# Side-chain replacements in a nanobody designed against YcgR

The site on the flagellar brake protein YcgR of *Thauera aminoaromatica* posed a problem of mixed chemistry. Aliphatic side chains on its strands and loops lay among arginines, lysines and aspartates, so a binder had to cover nonpolar surface while leaving charged groups either solvated or paired.

Target sequence: MAELSTPSPASPAPLDGGRGDELEKFTLRGARQILQLLQDLITHRGLITAHTGGGHSFMTAVLKVDEERGRVVLDPSPDPQANRRALAAPRLTCVTQLDGIRIQFPLVGLGEGQDKGRPALFAPLPAEMLRLQRREFYRLQVPLAHELSCLLKAEDLARKPVEVSARVIDIGAGGVAVVVPTGAAEFVIGGTLPACRLALPDGEPIELDLEVRNLNRQTQRNGTEQLRVGLRFAALPRAADTRIQRYIFKTERALNAKARGGL

Starting nanobody sequence: QVQLVESGGGMVQPGGSLRLSCAASGFTFSSYAMSWVRRAPGKGPEWVSTISPSGGSTSYADSVKGRFTISRDNAKNTLYLQMNSLKPEDTALYYCARDLDYWESGTFDIWGQGTQVTVSS

Backbone model:
Amino acid sequence: MAELSTPSPASPAPLDGGRGDELEKFTLRGARQILQLLQDLITHRGLITAHTGGGHSFMTAVLKVDEERGRVVLDPSPDPQANRRALAAPRLTCVTQLDGIRIQFPLVGLGEGQDKGRPALFAPLPAEMLRLQRREFYRLQVPLAHELSCLLKAEDLARKPVEVSARVIDIGAGGVAVVVPTGAAEFVIGGTLPACRLALPDGEPIELDLEVRNLNRQTQRNGTEQLRVGLRFAALPRAADTRIQRYIFKTERALNAKARGGL
Amino acid sequence: QVQLVESGGGMVQPGGSLRLSCAASGFTFSSYAMSWVRRAPGKGPEWVSTISPSGGSTSYADSVKGRFTISRDNAKNTLYLQMNSLKPEDTALYYCARDLDYWESGTFDIWGQGTQVTVSS
Repeated sequence: MAELSTPSPASPAPLDGGRGDELEKFTLRGARQILQLLQDLITHRGLITAHTGGGHSFMTAVLKVDEERGRVVLDPSPDPQANRRALAAPRLTCVTQLDGIRIQFPLVGLGEGQDKGRPALFAPLPAEMLRLQRREFYRLQVPLAHELSCLLKAEDLARKPVEVSARVIDIGAGGVAVVVPTGAAEFVIGGTLPACRLALPDGEPIELDLEVRNLNRQTQRNGTEQLRVGLRFAALPRAADTRIQRYIFKTERALNAKARGGL
Repeated sequence: QVQLVESGGGMVQPGGSLRLSCAASGFTFSSYAMSWVRRAPGKGPEWVSTISPSGGSTSYADSVKGRFTISRDNAKNTLYLQMNSLKPEDTALYYCARDLDYWESGTFDIWGQGTQVTVSS
């Protein structure tokens, strides 16, 4: 991890749709809720990052909600290429923040046109909108110096129980990402690892059940192969959640203090 | 303290050009549509042009279409009006205004002091 970053309250990058179960309880699908949230964005002048795919995005805003026609009106980009990419994209993923609350929603069927002689982009109302407090979407990149680890109770290739001590590389309210040497254990997406132990710096390790959500093979700079395992907290007691949030808060404050002092 | 400060006015002959600037401070400039409004001697205010928060959408009064160009630099918190092919009837005090609702014109809450443009032989 070469980069120090101080994440803003609203990261412009979209949240991974593959975490659908953990985000579902924060997803608005009611027409009235969606209209009200879009109106709140207009009233508070929320600046929106619209992602068009391929690493491209542009800044926009909701200028108007046309309830009668069931559409939103967006501010076109002053860059004609950004507008062309947006119109060609199968969907836009819009990301914004309102008073520390992250908002994310898809727009499909984007078109261009005019209303009252003023150019704009138009799309049908989104079918869903995510509305998250910072703690619900933020993932702290764990400093190497903390040597945070999670003891995983997994199985080897022969389906025998093994315990694997995995380094935690990021942590959030819904789970962790860890790295293990390739071949240390067999992991199955959707599989449950019961009674794992997460070691935080202060206090006793937390016992928790983890669900495997993703697996990515990585090659380190020295050529060593490792496996990145994305793990969801299956059932997180309130006391454990509090300890995790405290760790994230303290670590983020310490990292911000170092960034300012290292000027 | 929200402020809008216009500059760039002056005297020019018919057919000449001027570029007006408006420096914004005290608010998130890129979140607001912005307008130019002018007031000729003995007349009421006349809307000239409006630009959307991003700068991607512009609109103009019929009297200035093709001659004036509104633009903004959100990194510098500055609004511009490029005025070409100026006519004597463009003589006015030109105001920068913060537009609360890009879609519904005439909803301005903050104005600058204005900058004078005089077009005469």

Nothing was measured in a laboratory: all structures and outcomes were computed predictions. Residues are numbered sequentially along each chain, without an antibody numbering scheme.

In the starting model, the binder's CDR1 loop rested Ser31 and Tyr32 against target Arg45. In CDR2, Ser52 and Ser54 hydrogen-bonded to target Asp75. In CDR3, Trp103 lay against target Leu63, Lys64, Val73, Asp115, Arg118 and Ala120. This design was the first running best.

## 1. Positions 32, 54, 57 and 102

Introducing Tyr32→Trp, Ser54→His, Ser57→Leu and Tyr102→Trp into the binder greatly lowered its predicted affinity. Previously, the serines had hydrogen-bonded to target Asp75, Pro76 and Pro119, and the tyrosines had touched target Arg45, Leu63 and Arg118. The variant could not be placed reliably. Four larger side chains may have crowded the interface, but none could be blamed individually.

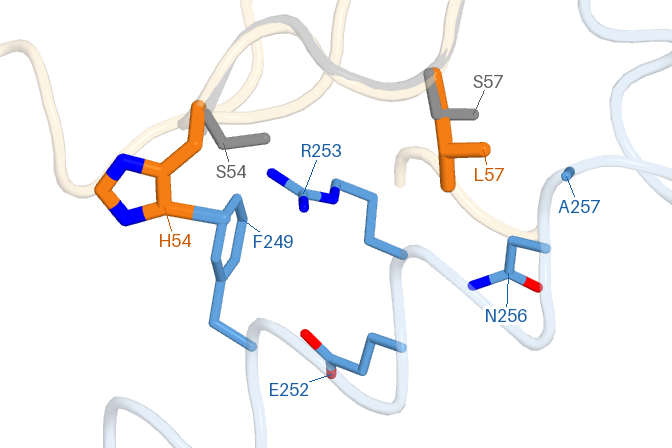
Ser57→Leu and Ser54→His, with the old binder overlaid on the new pose, showing old side chains in gray, new ones in orange and target Phe249, Glu252 and Arg253 in blue. Throughout, dashed lines are the polar contacts of just the one model drawn; the text goes by what most predictions agree on, which may be fewer bonds.

## 2. Position 54

With Ser54→Leu alone, the binder was predicted to hold the target about as before. Leucine kept the backbone hydrogen bond to target Asp75 and gave up the hydroxyl's bonds to target Asp75 and Pro76, instead lying against target Met59, Thr60 and Asp75. Packing apparently compensated for the lost polar bonds. The running best was unchanged.

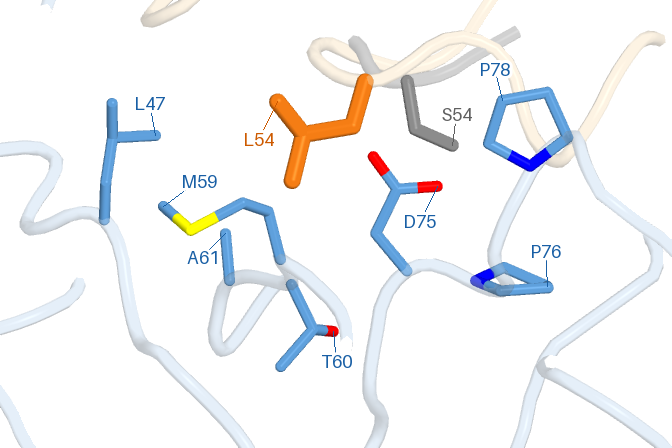
Ser54→Leu beside target Met59, Thr60, Asp75 and Pro76.

## 3. Positions 31, 54, 101 and 104

Together, Ser31→Thr, Ser54→Leu, Asp101→His and Glu104→Asp seemed slightly favorable to predicted binding. Binder Thr31 lost serine's hydrogen bond to the target Arg45 backbone but touched both Arg45 and Leu47, while binder Leu54 covered target Leu47, Met59 and Thr60. Binder His101, like the aspartate before it, made no lasting contact. Shortening residue 104 removed a salt bridge to target Lys116 and left it grazing target Arg118. Added nonpolar contact may have narrowly outweighed these losses, and all four replacements were carried forward.

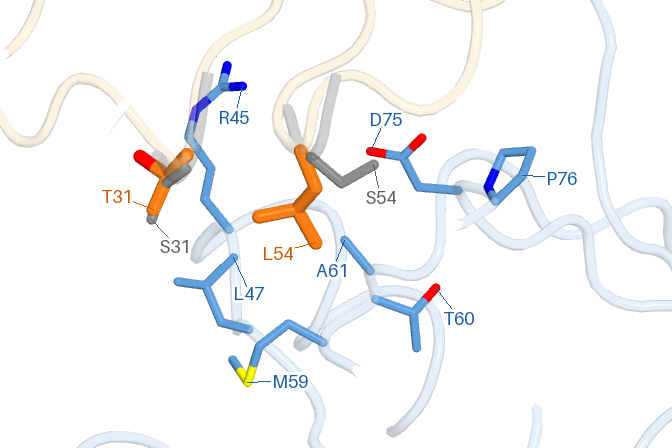
Ser54→Leu and Ser31→Thr near target Arg45, Leu47, Met59 and Thr60.

## 4. Positions 33 and 101

Ala33→Gly with His101→Asp was flagged as probably looser than the running best in the prediction. Neither position touched the target steadily, before or after, yet the pose shifted. Binder Pro53 lost its packing against target Leu63, as did binder Tyr102 against target Arg118, although binder Trp103 gained a backbone hydrogen bond to that arginine. Glycine's flexibility may have unsettled the loops.

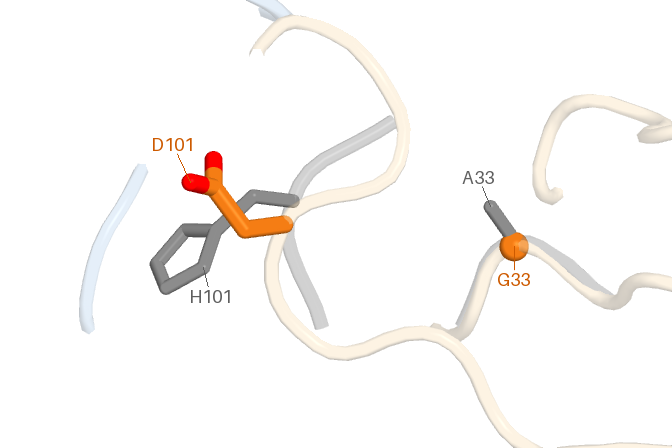
Ala33→Gly and His101→Asp, with no target residue near enough to draw.

## 5. Positions 33 and 101

Benchmarked against the running best, the variant with Ala33→Ile and His101→Asp ranked far lower for predicted binding. No dependable pose emerged, although neither replaced residue had held a steady contact. Branched isoleucine may not have fitted the space that alanine occupied.

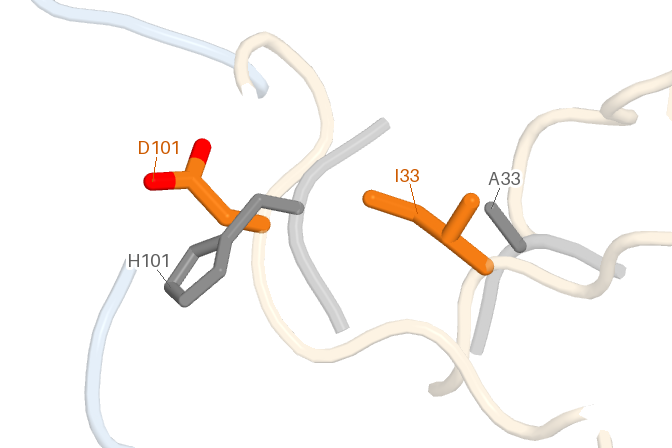
Ala33→Ile and His101→Asp, with no target residue in drawing range.

## 6. Positions 33 and 101

Introducing Ala33→Trp and His101→Asp sharply reduced the computed affinity. Again no direct contact had been at stake, but the binding geometry became uncertain. Since Asp101 had been compatible with the starting pose, the bulky indole was the likelier cause.

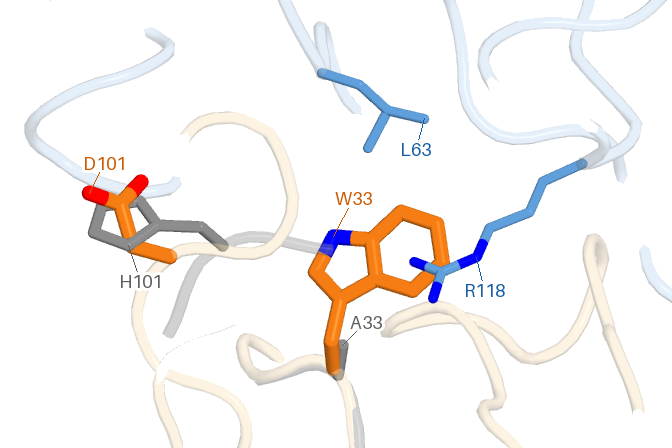
Ala33→Trp and His101→Asp near target Leu63 and Arg118, with the old binder overlaid on the new pose.

## 7. Positions 50, 100, 101 and 107

With Thr50→Tyr, Leu100→Gln, His101→Asp and Thr107→Arg, the binder was expected to bind more avidly. Binder Thr50 had only brushed target Arg118, whereas tyrosine packed against it, plausibly because an aromatic ring offers arginine a broad, flat surface. Binder Gln100 hydrogen-bonded to target Arg45, as the leucine's backbone had done, and positions 101 and 107 remained without stable contacts. No single contribution was isolated, and the whole variant became the running best.

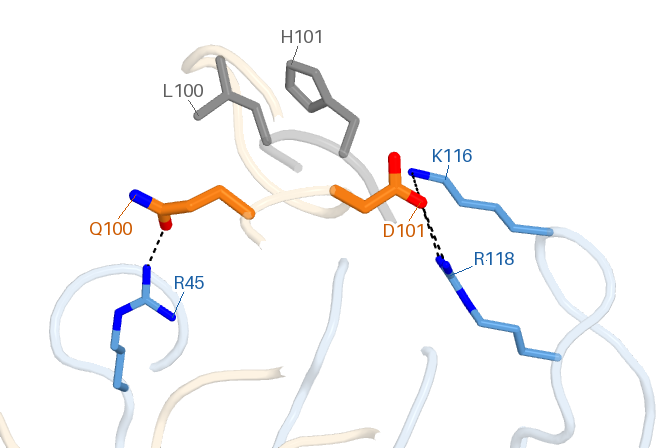
Leu100→Gln and His101→Asp with target Arg45, Lys116 and Arg118.

## 8. Positions 32, 52, 57 and 107

Placed in the running best, Tyr32→Asp, Ser52→Trp, Ser57→Phe and Arg107→Glu appeared strongly unfavorable to modelled binding. The tyrosine had rested on target Arg45, the serines had bonded to target Asp75 and the Pro119 backbone, and the arginine had lacked a steady partner. No credible complex remained, perhaps because large rings could not substitute for small hydroxyl groups at close range.

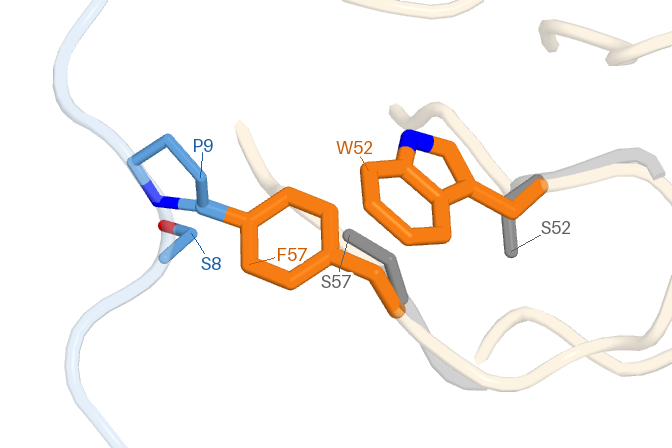
Ser57→Phe and Ser52→Trp near target Ser8 and Pro9, with the old binder overlaid on the new pose.

## 9. Positions 32, 53, 54 and 101

The prediction flagged Tyr32→Asn, Pro53→Lys, Leu54→Thr and Asp101→Gln as probably far looser in combination than the running best. The first three positions had covered target Arg45, Leu63, Leu47, Met59 and Thr60, and the new pose was too uncertain to interpret. More polar side chains presumably suited this largely nonpolar surface poorly.

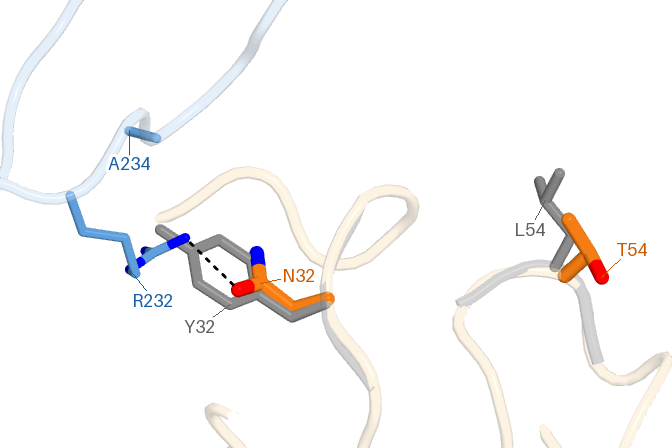
Leu54→Thr and Tyr32→Asn near target Arg232 and Ala234, with the old binder overlaid on the new pose.

## 10. Positions 58, 59, 100 and 102

Compared with the running best, the variant carrying Thr58→Ile, Ser59→Asp, Gln100→Leu and Tyr102→Leu ranked higher for predicted binding. Binder Asp59 added a salt bridge to target Arg118, which serine had merely touched. Binder Leu102 lay against target Ile42 and Leu63, whereas tyrosine had spanned target Leu63, Lys64, Asp115 and Arg118. Binder Leu100 restored the backbone bond to target Arg45, and residue 58 still only grazed target Pro119.

Elsewhere, binder Asp104 gained a salt bridge to target Lys64, and binder Ser57 lost its packing against target Pro119. Better matching of both charged and aliphatic groups plausibly explained the gain. All four replacements were kept.

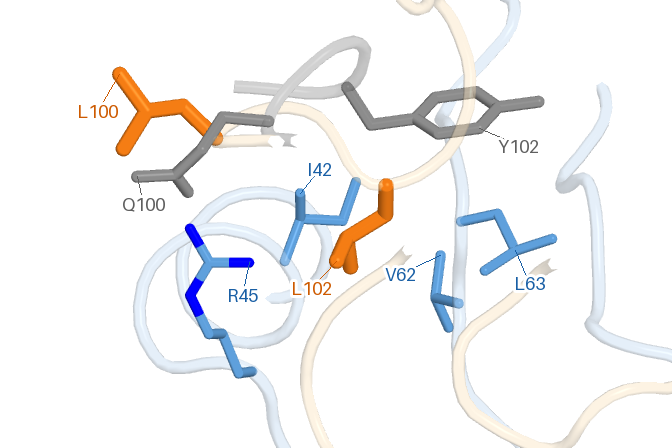
Tyr102→Leu and Gln100→Leu near target Ile42, Arg45 and Leu63, with the old binder overlaid on the new pose.

## 11. Positions 28 and 58

Introducing Thr28→Asp and Ile58→Thr slightly lowered the predicted affinity. Position 28 made no steady contact in either form, and position 58 still skimmed target Pro119. Binder Asp104, however, now lay close to target Asp115, so repulsion between like charges may have contributed.

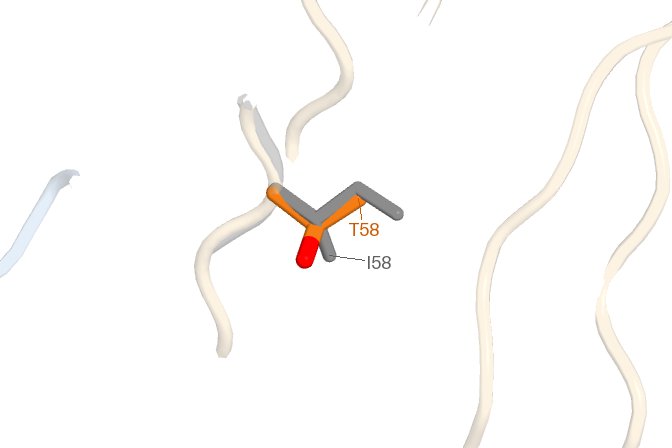
Ile58→Thr, with no target residue near enough to draw.

## 12. Position 57

With Ser57→Trp alone, the binder was predicted to bind far less avidly. Serine had hydrogen-bonded to the backbone of target Pro119, and tryptophan left no trustworthy pose. This suggested a need for a small polar residue, consistent with the leucine and phenylalanine replacements in variants 1 and 8.

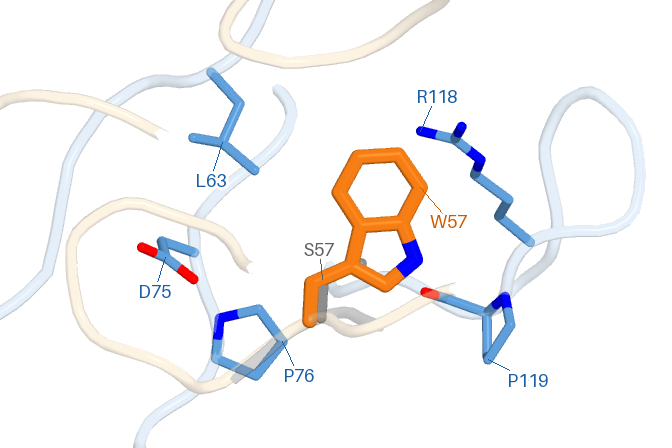
Ser57→Trp with target Asp75, Pro76, Arg118 and Pro119.

## 13. Positions 33 and 58

Ala33→Asp with Ile58→Thr seemed highly unfavorable to computed binding. The old residues had offered only a glancing contact, from position 58 to target Pro119, yet the variant could not be docked reliably. Because variant 11 had included Ile58→Thr at little cost, the aspartate was the stronger suspect.

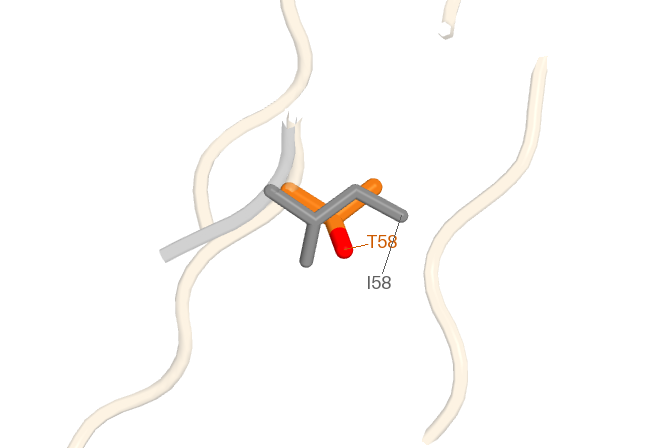
Ile58→Thr in variant 13, with no target residue in drawing range.

## 14. Positions 33 and 58

Ala33→Ser with Ile58→Thr was flagged as probably much looser than the running best in the model. Serine added just a hydroxyl at a position without steady target contact, but the pose was no longer well defined. The contacts did not explain so large an effect.

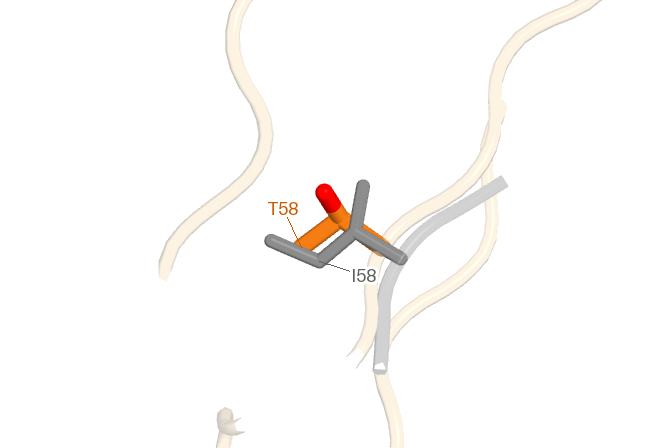
Ile58→Thr in variant 14, with no target residue close enough to show.

## 15. Positions 33 and 58

Against the running best, the variant with Ala33→Gln and Ile58→Thr ranked lower for predicted binding. Contacts at both positions were unchanged. Binder Gly56 lost a backbone hydrogen bond to target Asp75, while binder Thr31 gained one to target Arg45 and binder Asp104 formed a salt bridge with target Lys116. Glutamine cost less than serine, so size alone could not account for the apparent preference for alanine.

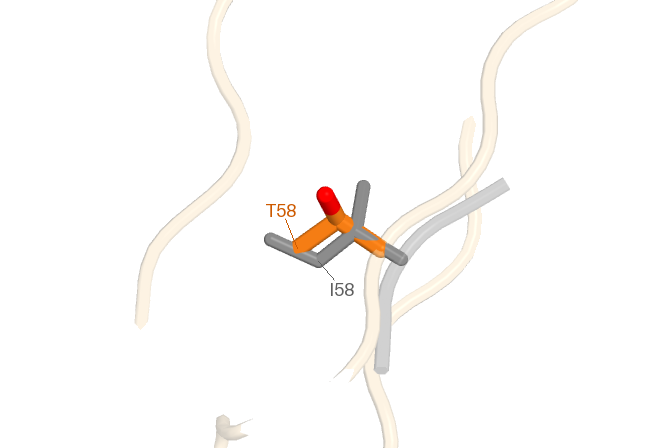
Ile58→Thr in variant 15, with no target residue near enough to draw.

## The final design and the target's preferences

Variant 10 was the best overall and ranked far above the start for predicted binding, with a confidently modelled interface. It carried Ser31→Thr, Thr50→Tyr, Ser54→Leu, Thr58→Ile, Ser59→Asp, Tyr102→Leu, Glu104→Asp and Thr107→Arg.

Final sequence: QVQLVESGGGMVQPGGSLRLSCAASGFTFSTYAMSWVRRAPGKGPEWVSYISPLGGSIDYADSVKGRFTISRDNAKNTLYLQMNSLKPEDTALYYCARDLDLWDSGRFDIWGQGTQVTVSS

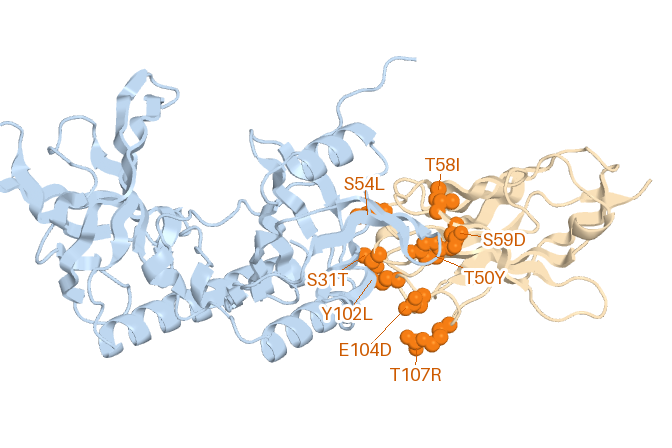
The final complex, with the target pale blue, the binder pale orange and side chains that differ from the start as orange spheres.

The predictions favored a binder that covered the nonpolar surface with Pro53, Leu102 and Trp103 around target Leu63, and with Thr31 and Leu54 around target Leu47. They favored aromatic rings at binder positions 32 and 50 against target Arg45 and Arg118, and acidic side chains at 59 and 104 opposite target Arg118 and Lys64. Small binder residues, Ser52, Gly56 and Ser57, supplied hydrogen bonds to target Asp75 and the Pro119 backbone. Most of these preferences were inferred from modelled contacts and grouped replacements.

The predictions disfavored bulk at binder position 57 and, less certainly, bulk at 52, more polar residues at 53 and 54, and acidic groups close to target Asp115. They also favored keeping binder Ala33: it made no steady target contact, yet every variant that replaced it ranked lower.